# Side-chain swaps in a minibinder against a Streptomyces antitoxin

The target is a type II toxin-antitoxin system prevent-host-death family antitoxin from Streptomyces.

Target sequence: MPNDALRDPSEHLRLHWGEVLADAAHRGVHREVTRNDRVVAVFVPPDWYATARRTHPAPQPQSWTSRAGREDLTRVLDAVEYEGAHATITRYGRPAAAVVPTAWYESATAASRSDDDSRS

Starting binder sequence: NKNLTPEQRKALKADKLEILAFMLIDIVGRGEEMVKNPGKATKEDILELISMIQDAISHAKRIAEI

Co-folded model of the target and the binder:
């Protein structure tokens, strides 16, 4: 599934915030976030994240309201990139997306591919 | 997006309209929750709802240019 993840610069996410969250929450869209053409984080569907973290250890995610996450997106991305933090973006106490480190994301999706291969 | 074919333009518009529909569903859903528990709706909750509406308007304006 994540092989067709979107990739957008962080300013695109700020400018299209509602669309980004709706894509994650309702359409299962995974989105790599770039700074200077380098992927620094991945926005993931909240249901996908809940499932993935059952098999891939993750720290307790930092909780951000949608408004705060948009306003301070740089801080969210810095925590994820430099500190390995996970974040949940919420609306009314409901998860709309999670934001995860790229290394963790690659590991979680690689394990899924291994499981599929072992079934055949 | 001057390089899109008519078929590509229609598909793009349909995709963006689907996103708009989900955004509106979330707005209505939040409004319904507030009606059920109006004393719990804080100023911050109302500002969040306003932000959701503003995002939907911005998205719809972009669709209008497709």
């Amino acid at each position: 599934m994540p092989n067709d993840a979107l990739r957008d610069p962080s300013e695109h996410l700020r400018l299209h915030w509602g669309e980004v969250l709706a894509d994650a929450a309702h359409r299962g869209v995974h989105r790599e976030v770039t700074r200077n053409d380098r992927v620094v984080a991945v926005f993931v569907p909240p249901d996908w994240y809940a499932t993935a973290r059952r098999t891939h250890p993750a720290p307790q995610p930092q909780s951000w309201t949608s408004r705060a996450g948009r306003e301070d997106l740089t801080r969210v991305l810095d925590a994820v990139e430099y500190e390995g933090a996970h974040a949940t973006i919420t609306r009314y106490g409901r998860p709309a997306a999670a934001v995860v480190p790229t290394a963790w994301y690659e590991s979680a999706t690689a394990a899924s591919r291994s499981d599929d291969d072992s079934r055949s | 997006n001057k390089n899109l074919t008519p078929e590509q333009r229609k598909a793009l518009k349909a995709d963006k309209l689907e996103i708009l529909a989900f955004m509106l569903i979330d707005i209505v859903g939040r409004g319904e929750e507030m009606v059920k528990n109006p004393g719990k709706a804080t100023k911050e909750d109302i500002l969040e709802l306003i932000s959701m509406i503003q995002d939907a308007i911005s998205h719809a304006k972009r669709i209008a240019e497709i």

All structures and binding effects described here are computed, not measured.

## Round 1: Asp26Lys + Asp55Glu

Asp26Lys + Asp55Glu is predicted to diminish binding sharply. In the starting binder, Asp26 on helix 1 hydrogen-bonds to target His26 and forms a salt bridge with target Arg91. Asp55, on helix 2, hydrogen-bonds to the backbone of target Gly18 and pairs with target Arg70. The variant cannot be placed reliably. Lysine may be repelled by Arg91 and glutamate may be too long, but their effects are not separable here.

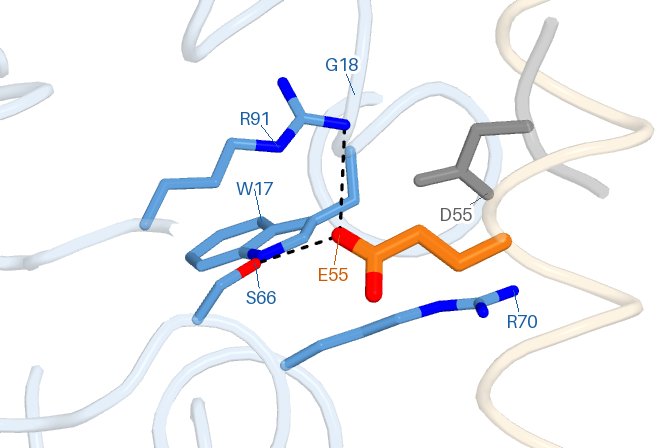
Asp55Glu near target Trp17, Gly18, Ser66, Arg70 and Arg91, with the old side chain gray, the new one orange and target residues blue. Only one of the repeated predictions is pictured each time, with dashes for its possible hydrogen bonds; only those that persist from model to model count as bonds in the text.

## Round 2: Asp26His + Leu47Val

With Asp26His + Leu47Val, the design is much less likely to bind, by the model, and no dependable complex emerges. Histidine removes the negative charge facing target Arg91, while valine shortens a helix 2 residue that only grazes target Arg67. Asp26 has more to lose and is the likelier cause, though the pairing leaves that open.

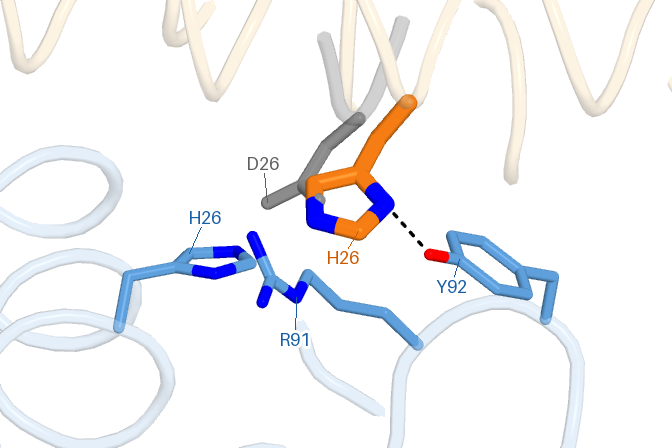
Asp26His with target His26, Arg91 and Tyr92.

## Round 3: Asp15Thr + Arg62Lys

Asp15Thr + Arg62Lys is expected to reduce affinity. On helix 1, neutral Thr15 gives up the salt bridge to target Arg27. On helix 2, Lys62 still lies against target His16 but lacks the arginine's hydrogen bonds to that residue and to the backbone of target Leu15. Binder Met52 also leaves target Tyr92. Both swaps remove polar contacts, so either could be responsible.

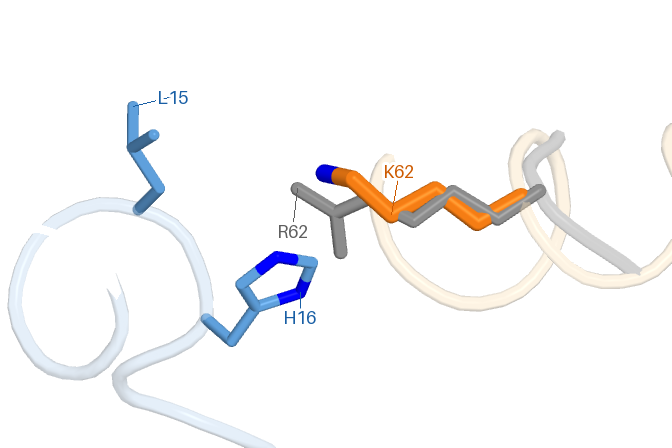
Arg62Lys beside target Leu15 and His16.

## Round 4: Asp26Glu

Asp26Glu preserves the charge, yet is predicted to diminish binding. Glutamate keeps the hydrogen bond to target His26 and the salt bridge to target Arg91, but no longer packs against the histidine. Binder Phe22 loses target Arg27, while binder Ile19 picks up target Ala22. The extra methylene may disturb how helix 1 sits, suggesting that length matters alongside charge.

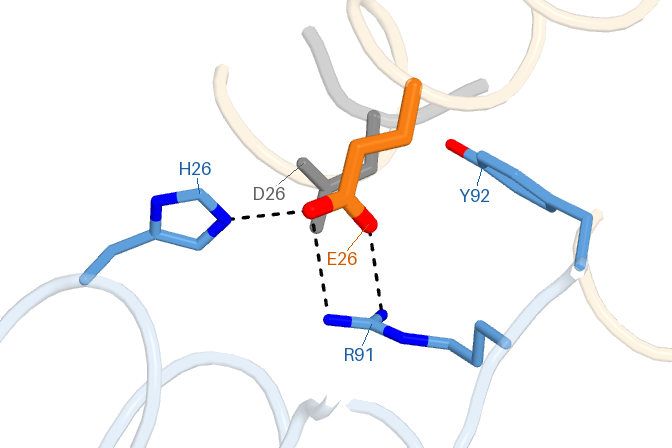
Asp26Glu among target His26, Arg91 and Tyr92.

## Round 5: Glu48Phe

Glu48Phe is expected to reduce affinity greatly. The original glutamate on helix 2 only brushes target Ser66, Arg67, Arg91 and Tyr92, yet with phenylalanine the binder finds no convincing position. Those light contacts hardly explain the result. An acid between two arginines may help through longer-range attraction, or the rigid ring may not fit.

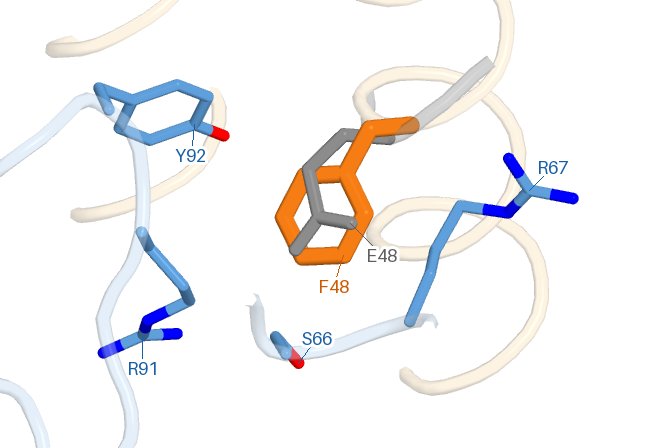
Glu48Phe laid onto the earlier design's pose, with target Ser66, Arg67, Arg91 and Tyr92.

## Round 6: Asp26Gly

By the model, Asp26Gly makes the design less likely to bind. Without a side chain, this position loses target His26 and Arg91 and just skims target Tyr92. Binder Phe22 again leaves target Arg27. New packing of binder Ile19 on target Ala22, and of binder Met23 on target Glu19, apparently cannot compensate. Glycine also tends to destabilize helices.

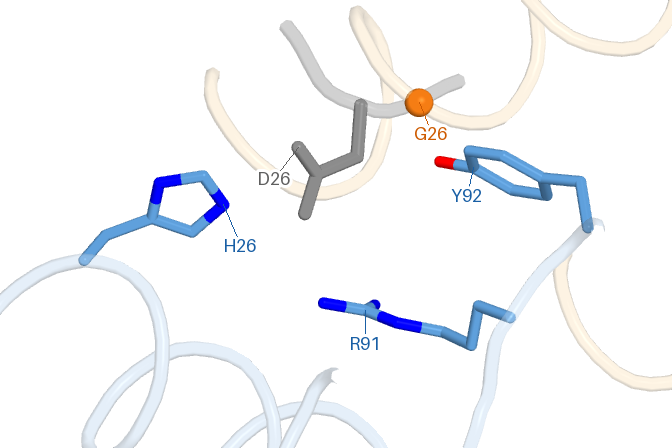
Asp26Gly alongside target His26, Arg91 and Tyr92.

## Round 7: Leu47Met

Leu47Met leaves predicted binding about the same. Both hydrophobic side chains make only glancing contact with target Arg67, which probably explains the tolerance. Binder Ser51 loses its packing on that arginine, and binder Arg62 its hydrogen bond to the target Leu15 backbone, without evident cost. Leucine stays.

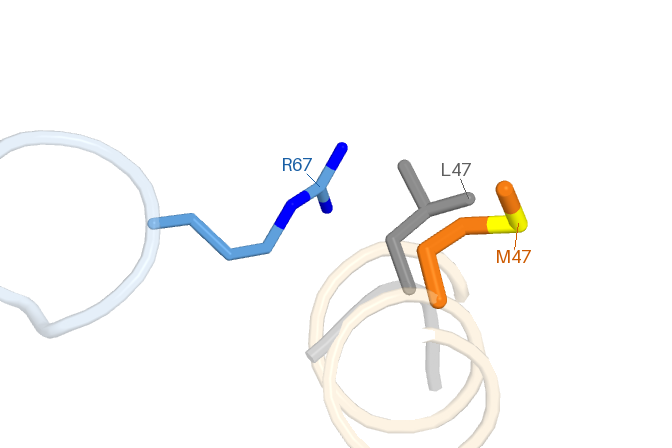
Leu47Met next to target Arg67.

## Round 8: Ile19Met + Leu49Val

Ile19Met + Leu49Val is predicted to diminish binding. Ile19, on helix 1, rests against target Glu19 and Arg27, and methionine extends that reach to target Ala22 and Asp23. On helix 2, Val49 loses the leucine's faint contact with target Tyr92. Binder Arg62 also lets go of the target Leu15 backbone. Methionine's flexibility or valine's poor helix propensity could outweigh the wider contact. The starting sequence remains the best design so far.

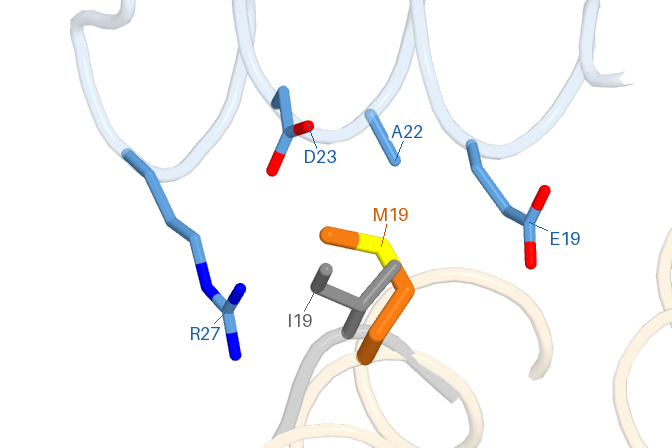
Ile19Met with target Glu19, Ala22, Asp23 and Arg27.

## Round 9: Ser51Glu

Ser51Glu is expected to enhance affinity. Serine on helix 2 simply packs against target Arg67. Glutamate keeps that contact and adds a salt bridge to target Arg70, so a longer, acidic side chain seems to suit this basic patch.

Target Glu19 also gains packing from binder Met23, a hydrogen bond from binder His59 and a salt bridge from binder Arg62. Binder Met52 loses target Tyr92, and Arg62 loses the target Leu15 backbone. This becomes the best design so far.

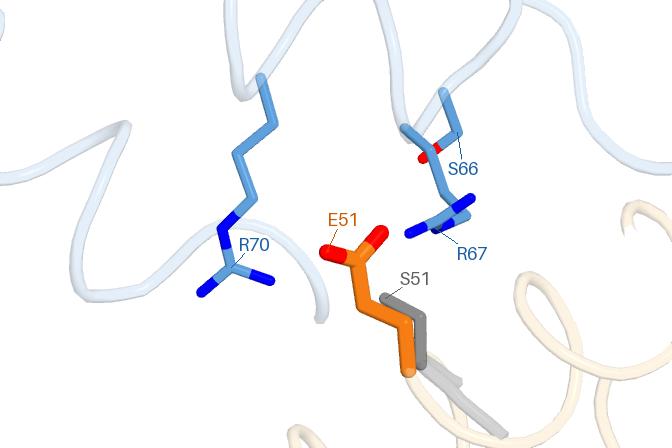
Ser51Glu facing target Ser66, Arg67 and Arg70.

## Round 10: His59Leu + Lys61Glu

Adding His59Leu + Lys61Glu makes the design more likely to bind, by the model. Both positions are on helix 2. His59 packs on and hydrogen-bonds to target Glu19, whereas leucine only grazes it, and position 61 has no lasting target contact either way. The contacts therefore do not explain the gain. Leucine may steady the helix, or the more negative charge may suit the target's arginines. Both swaps are carried forward with Glu51.

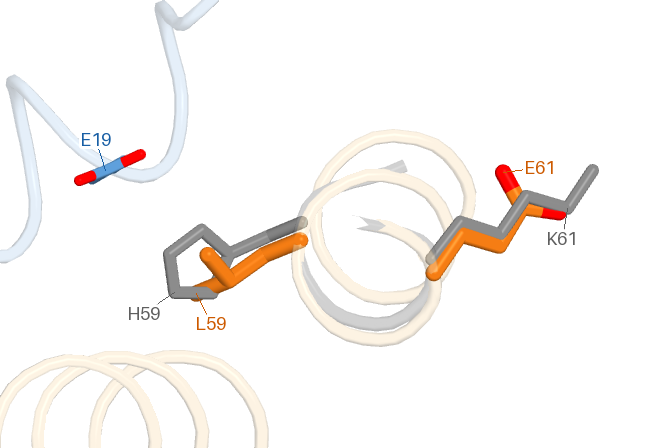
His59Leu + Lys61Glu, with target Glu19.

## Round 11: Met23His

Met23His is predicted to diminish binding severely. Met23, on helix 1, packs against target Gly18, where the absence of a side chain allows a close approach. With histidine, the complex is too uncertain to interpret. A stiff, polar ring presumably fits this spot less well than a pliable, nonpolar chain.

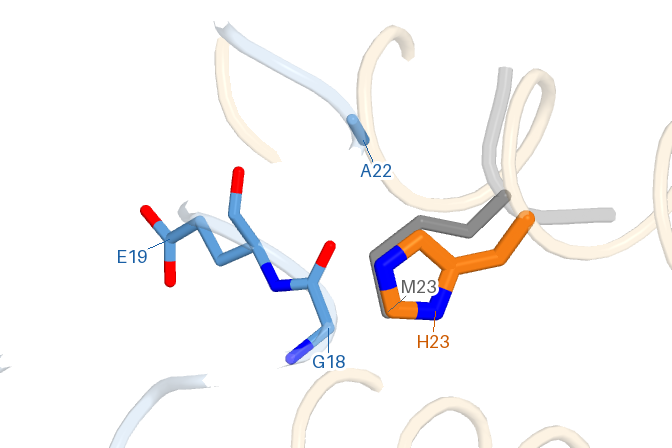
Met23His near target Gly18, Glu19 and Ala22.

## Round 12: Asp15Glu + Asp55Glu

A large reduction in affinity is expected from Asp15Glu + Asp55Glu. Binder Glu15 keeps the salt bridge to target Arg27 but loses a backbone hydrogen bond to it. Binder Glu55 retains the aspartate's contacts with target Gly18 and Arg70, while binder Leu47 slips off target Arg67. These modest changes do not account for so large a drop. Asp55Glu also appears in round 1, which makes it a suspect, but it is never tested alone.

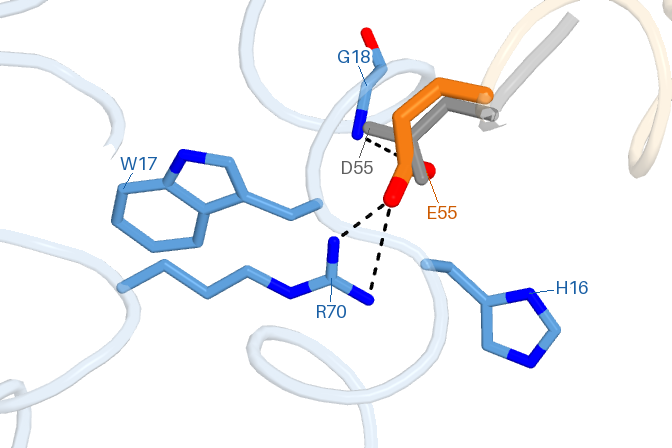
Asp55Glu with target His16, Trp17, Gly18 and Arg70.

## Round 13: Asp55Thr

Asp55Thr leaves the design far less likely to bind, by the model, and without a trustworthy pose. Aspartate engages both the backbone of target Gly18 and the charge of target Arg70, a double role that neutral, branched threonine is poorly equipped for. Together with the glutamate variants, this suggests that the site needs both a negative charge and a short reach.

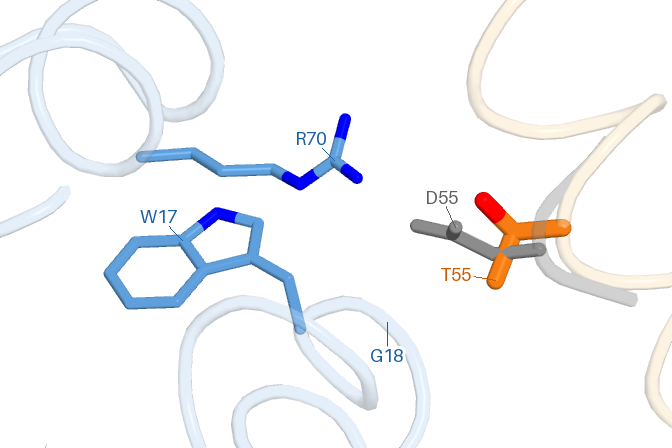
Asp55Thr beside target Trp17, Gly18 and Arg70.

## Round 14: Glu33Ala

Glu33Ala is expected to have little effect on affinity. Glu33, on helix 1, forms a salt bridge with target Arg94, while alanine makes no persistent target contact. The ion pair may be worth little because water solvates both partners well. Glutamate is retained.

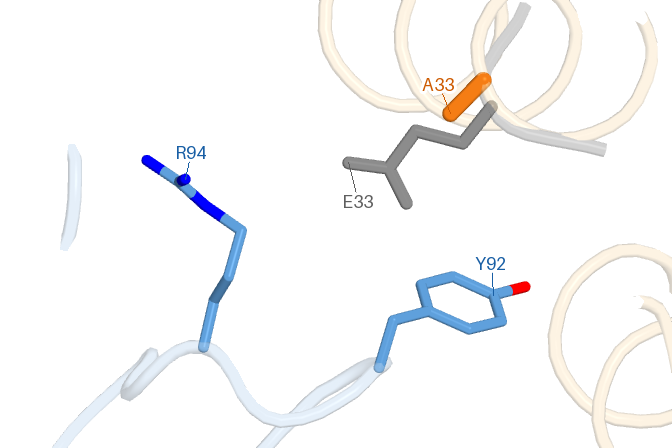
Glu33Ala with target Tyr92 and Arg94.

## Round 15: Phe22Ile

With Phe22Ile, the design is about as likely to bind as before, by the model. Isoleucine on helix 1 packs against target His26 and Arg27 just as phenylalanine does, so hydrophobic bulk seems sufficient without a ring. Binder Ile19 gains target Ala22 and binder Met52 gains target Tyr92, to no clear benefit. Phe22 stays.

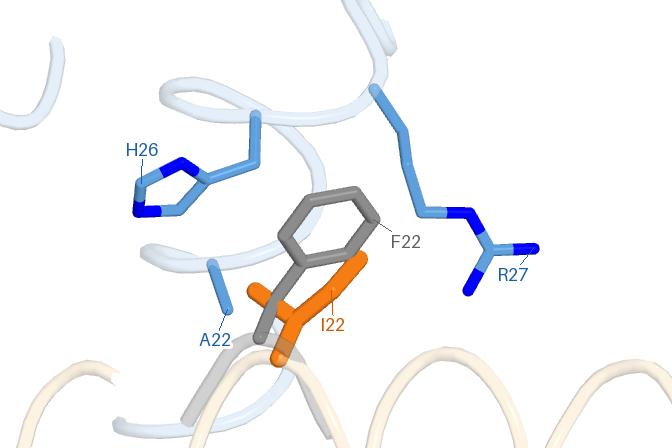
Phe22Ile among target Ala22, His26 and Arg27.

## Round 16: Glu33Gln

Predicted binding is essentially unchanged by Glu33Gln, and the swap is not kept. Glutamine preserves the side chain's size but drops the salt bridge to target Arg94, leaving a light touch on target Tyr92. As with alanine, the charge appears dispensable.

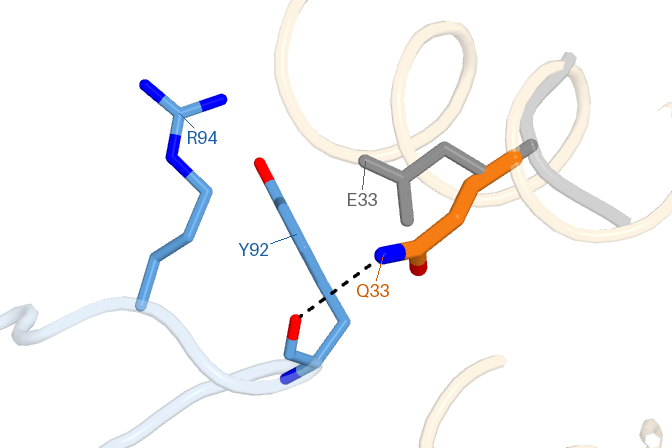
Glu33Gln near target Tyr92 and Arg94.

## Round 17: Glu33Lys

Glu33Lys is expected to leave affinity roughly where it is. Lysine loses target Arg94 and settles on no other partner. Binder Glu48, Leu49 and Met52 gain contacts with target Tyr92, while binder Glu44 loses a salt bridge to target Arg67. Tolerance of even a charge reversal suggests that position 33 contributes little. The round 10 sequence is still the best design so far.

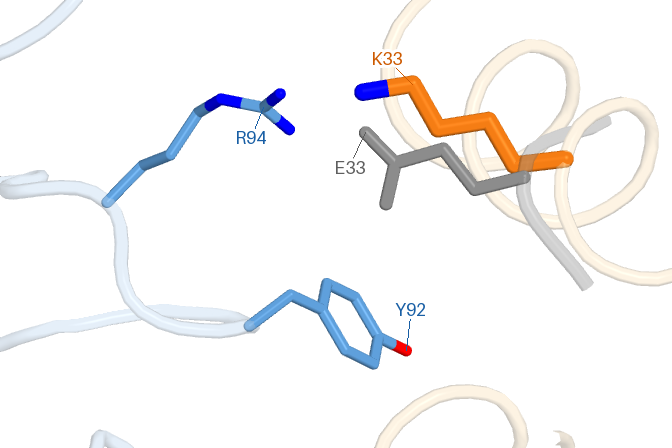
Glu33Lys alongside target Tyr92 and Arg94.

## Round 18: Arg30Tyr

Arg30Tyr is predicted to boost binding. Arginine on helix 1 packs on target Tyr92, while tyrosine packs on both Tyr92 and the adjacent Arg91. The swap supplies a broad aromatic face and removes a positive charge near a target arginine, and either could help. Binder Met34 and Asp45 also come to rest on target Tyr92, and binder Glu48 gains a hydrogen bond to target Ser66. Tyr30 joins the best design so far.

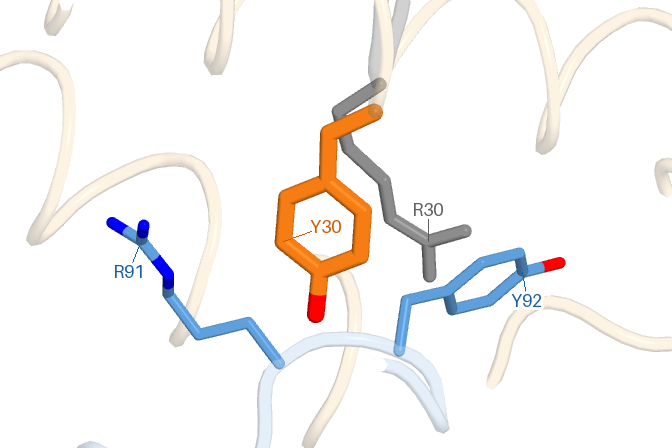
Arg30Tyr with target Arg91 and Tyr92.

## Round 19: Asp26Asn

Asp26Asn is expected to reduce affinity. Asparagine is nearly the same shape as aspartate but uncharged, and it holds neither target His26 nor target Arg91. Binder Glu18 engages target His26 and Arg27 instead, while binder Phe22 loses Arg27 and binder Glu33 loses target Arg94. Glutamate has the charge and asparagine the size, but this position seems to need both, so Asp26 stays.

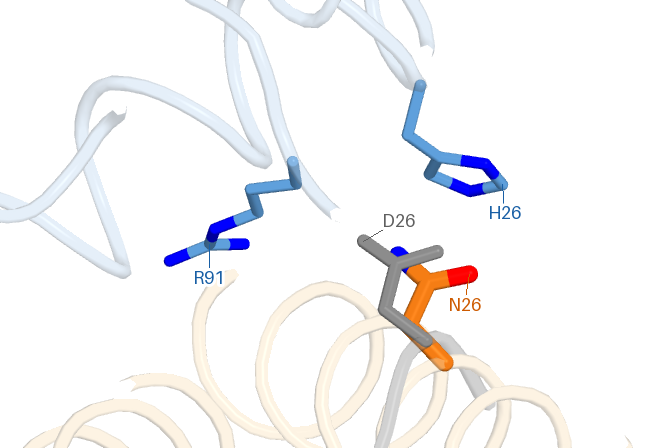
Asp26Asn next to target His26 and Arg91.

## The best design overall

The round 18 design, carrying Arg30Tyr + Ser51Glu + His59Leu + Lys61Glu, comes out on top. It is far more likely to bind than the starting design, by the model, and its interface is predicted with confidence.

Final binder sequence: NKNLTPEQRKALKADKLEILAFMLIDIVGYGEEMVKNPGKATKEDILELIEMIQDAISLAERIAEI

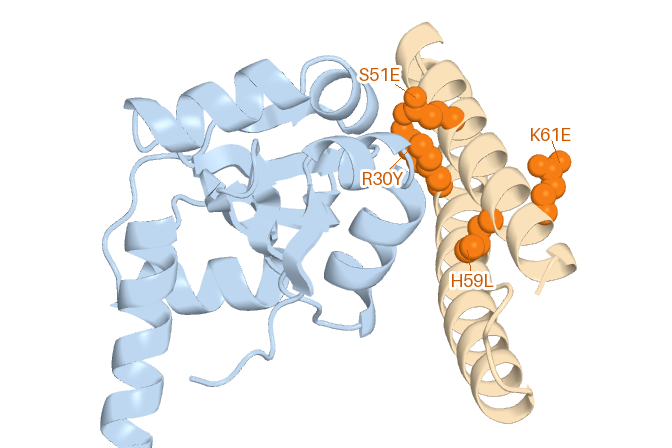
The whole final complex, with the target pale blue, the binder pale orange and the side chains that differ from the start as orange spheres.

## What this target wants from a binder

The predictions favor short acids at two anchor points: binder Asp26 against target His26 and Arg91, and binder Asp55 against target Gly18 and Arg70. Every variant that lengthens, neutralizes or otherwise replaces either one fares worse. They also favor glutamates along helix 2, with Glu51 reaching target Arg70 and Glu48 lying among target Ser66, Arg67 and Arg91.

For packing, the model prefers tyrosine over arginine at binder position 30, against target Arg91 and Tyr92, and methionine over histidine at position 23, against target Gly18. Position 22 accepts either phenylalanine or isoleucine against target His26 and Arg27. Avoid a bulky aromatic at 48 or a polar ring at 23, as each brings a large predicted loss.

Evidence from paired swaps is less specific. It supports keeping binder Asp15 and Ile19 against target Arg27, keeping binder Arg62 against target His16 and Glu19, and taking Leu59 and Glu61 together. Binder position 33 tolerates every replacement tried despite its salt bridge, and position 47 accepts methionine, so the predictions leave some freedom at both.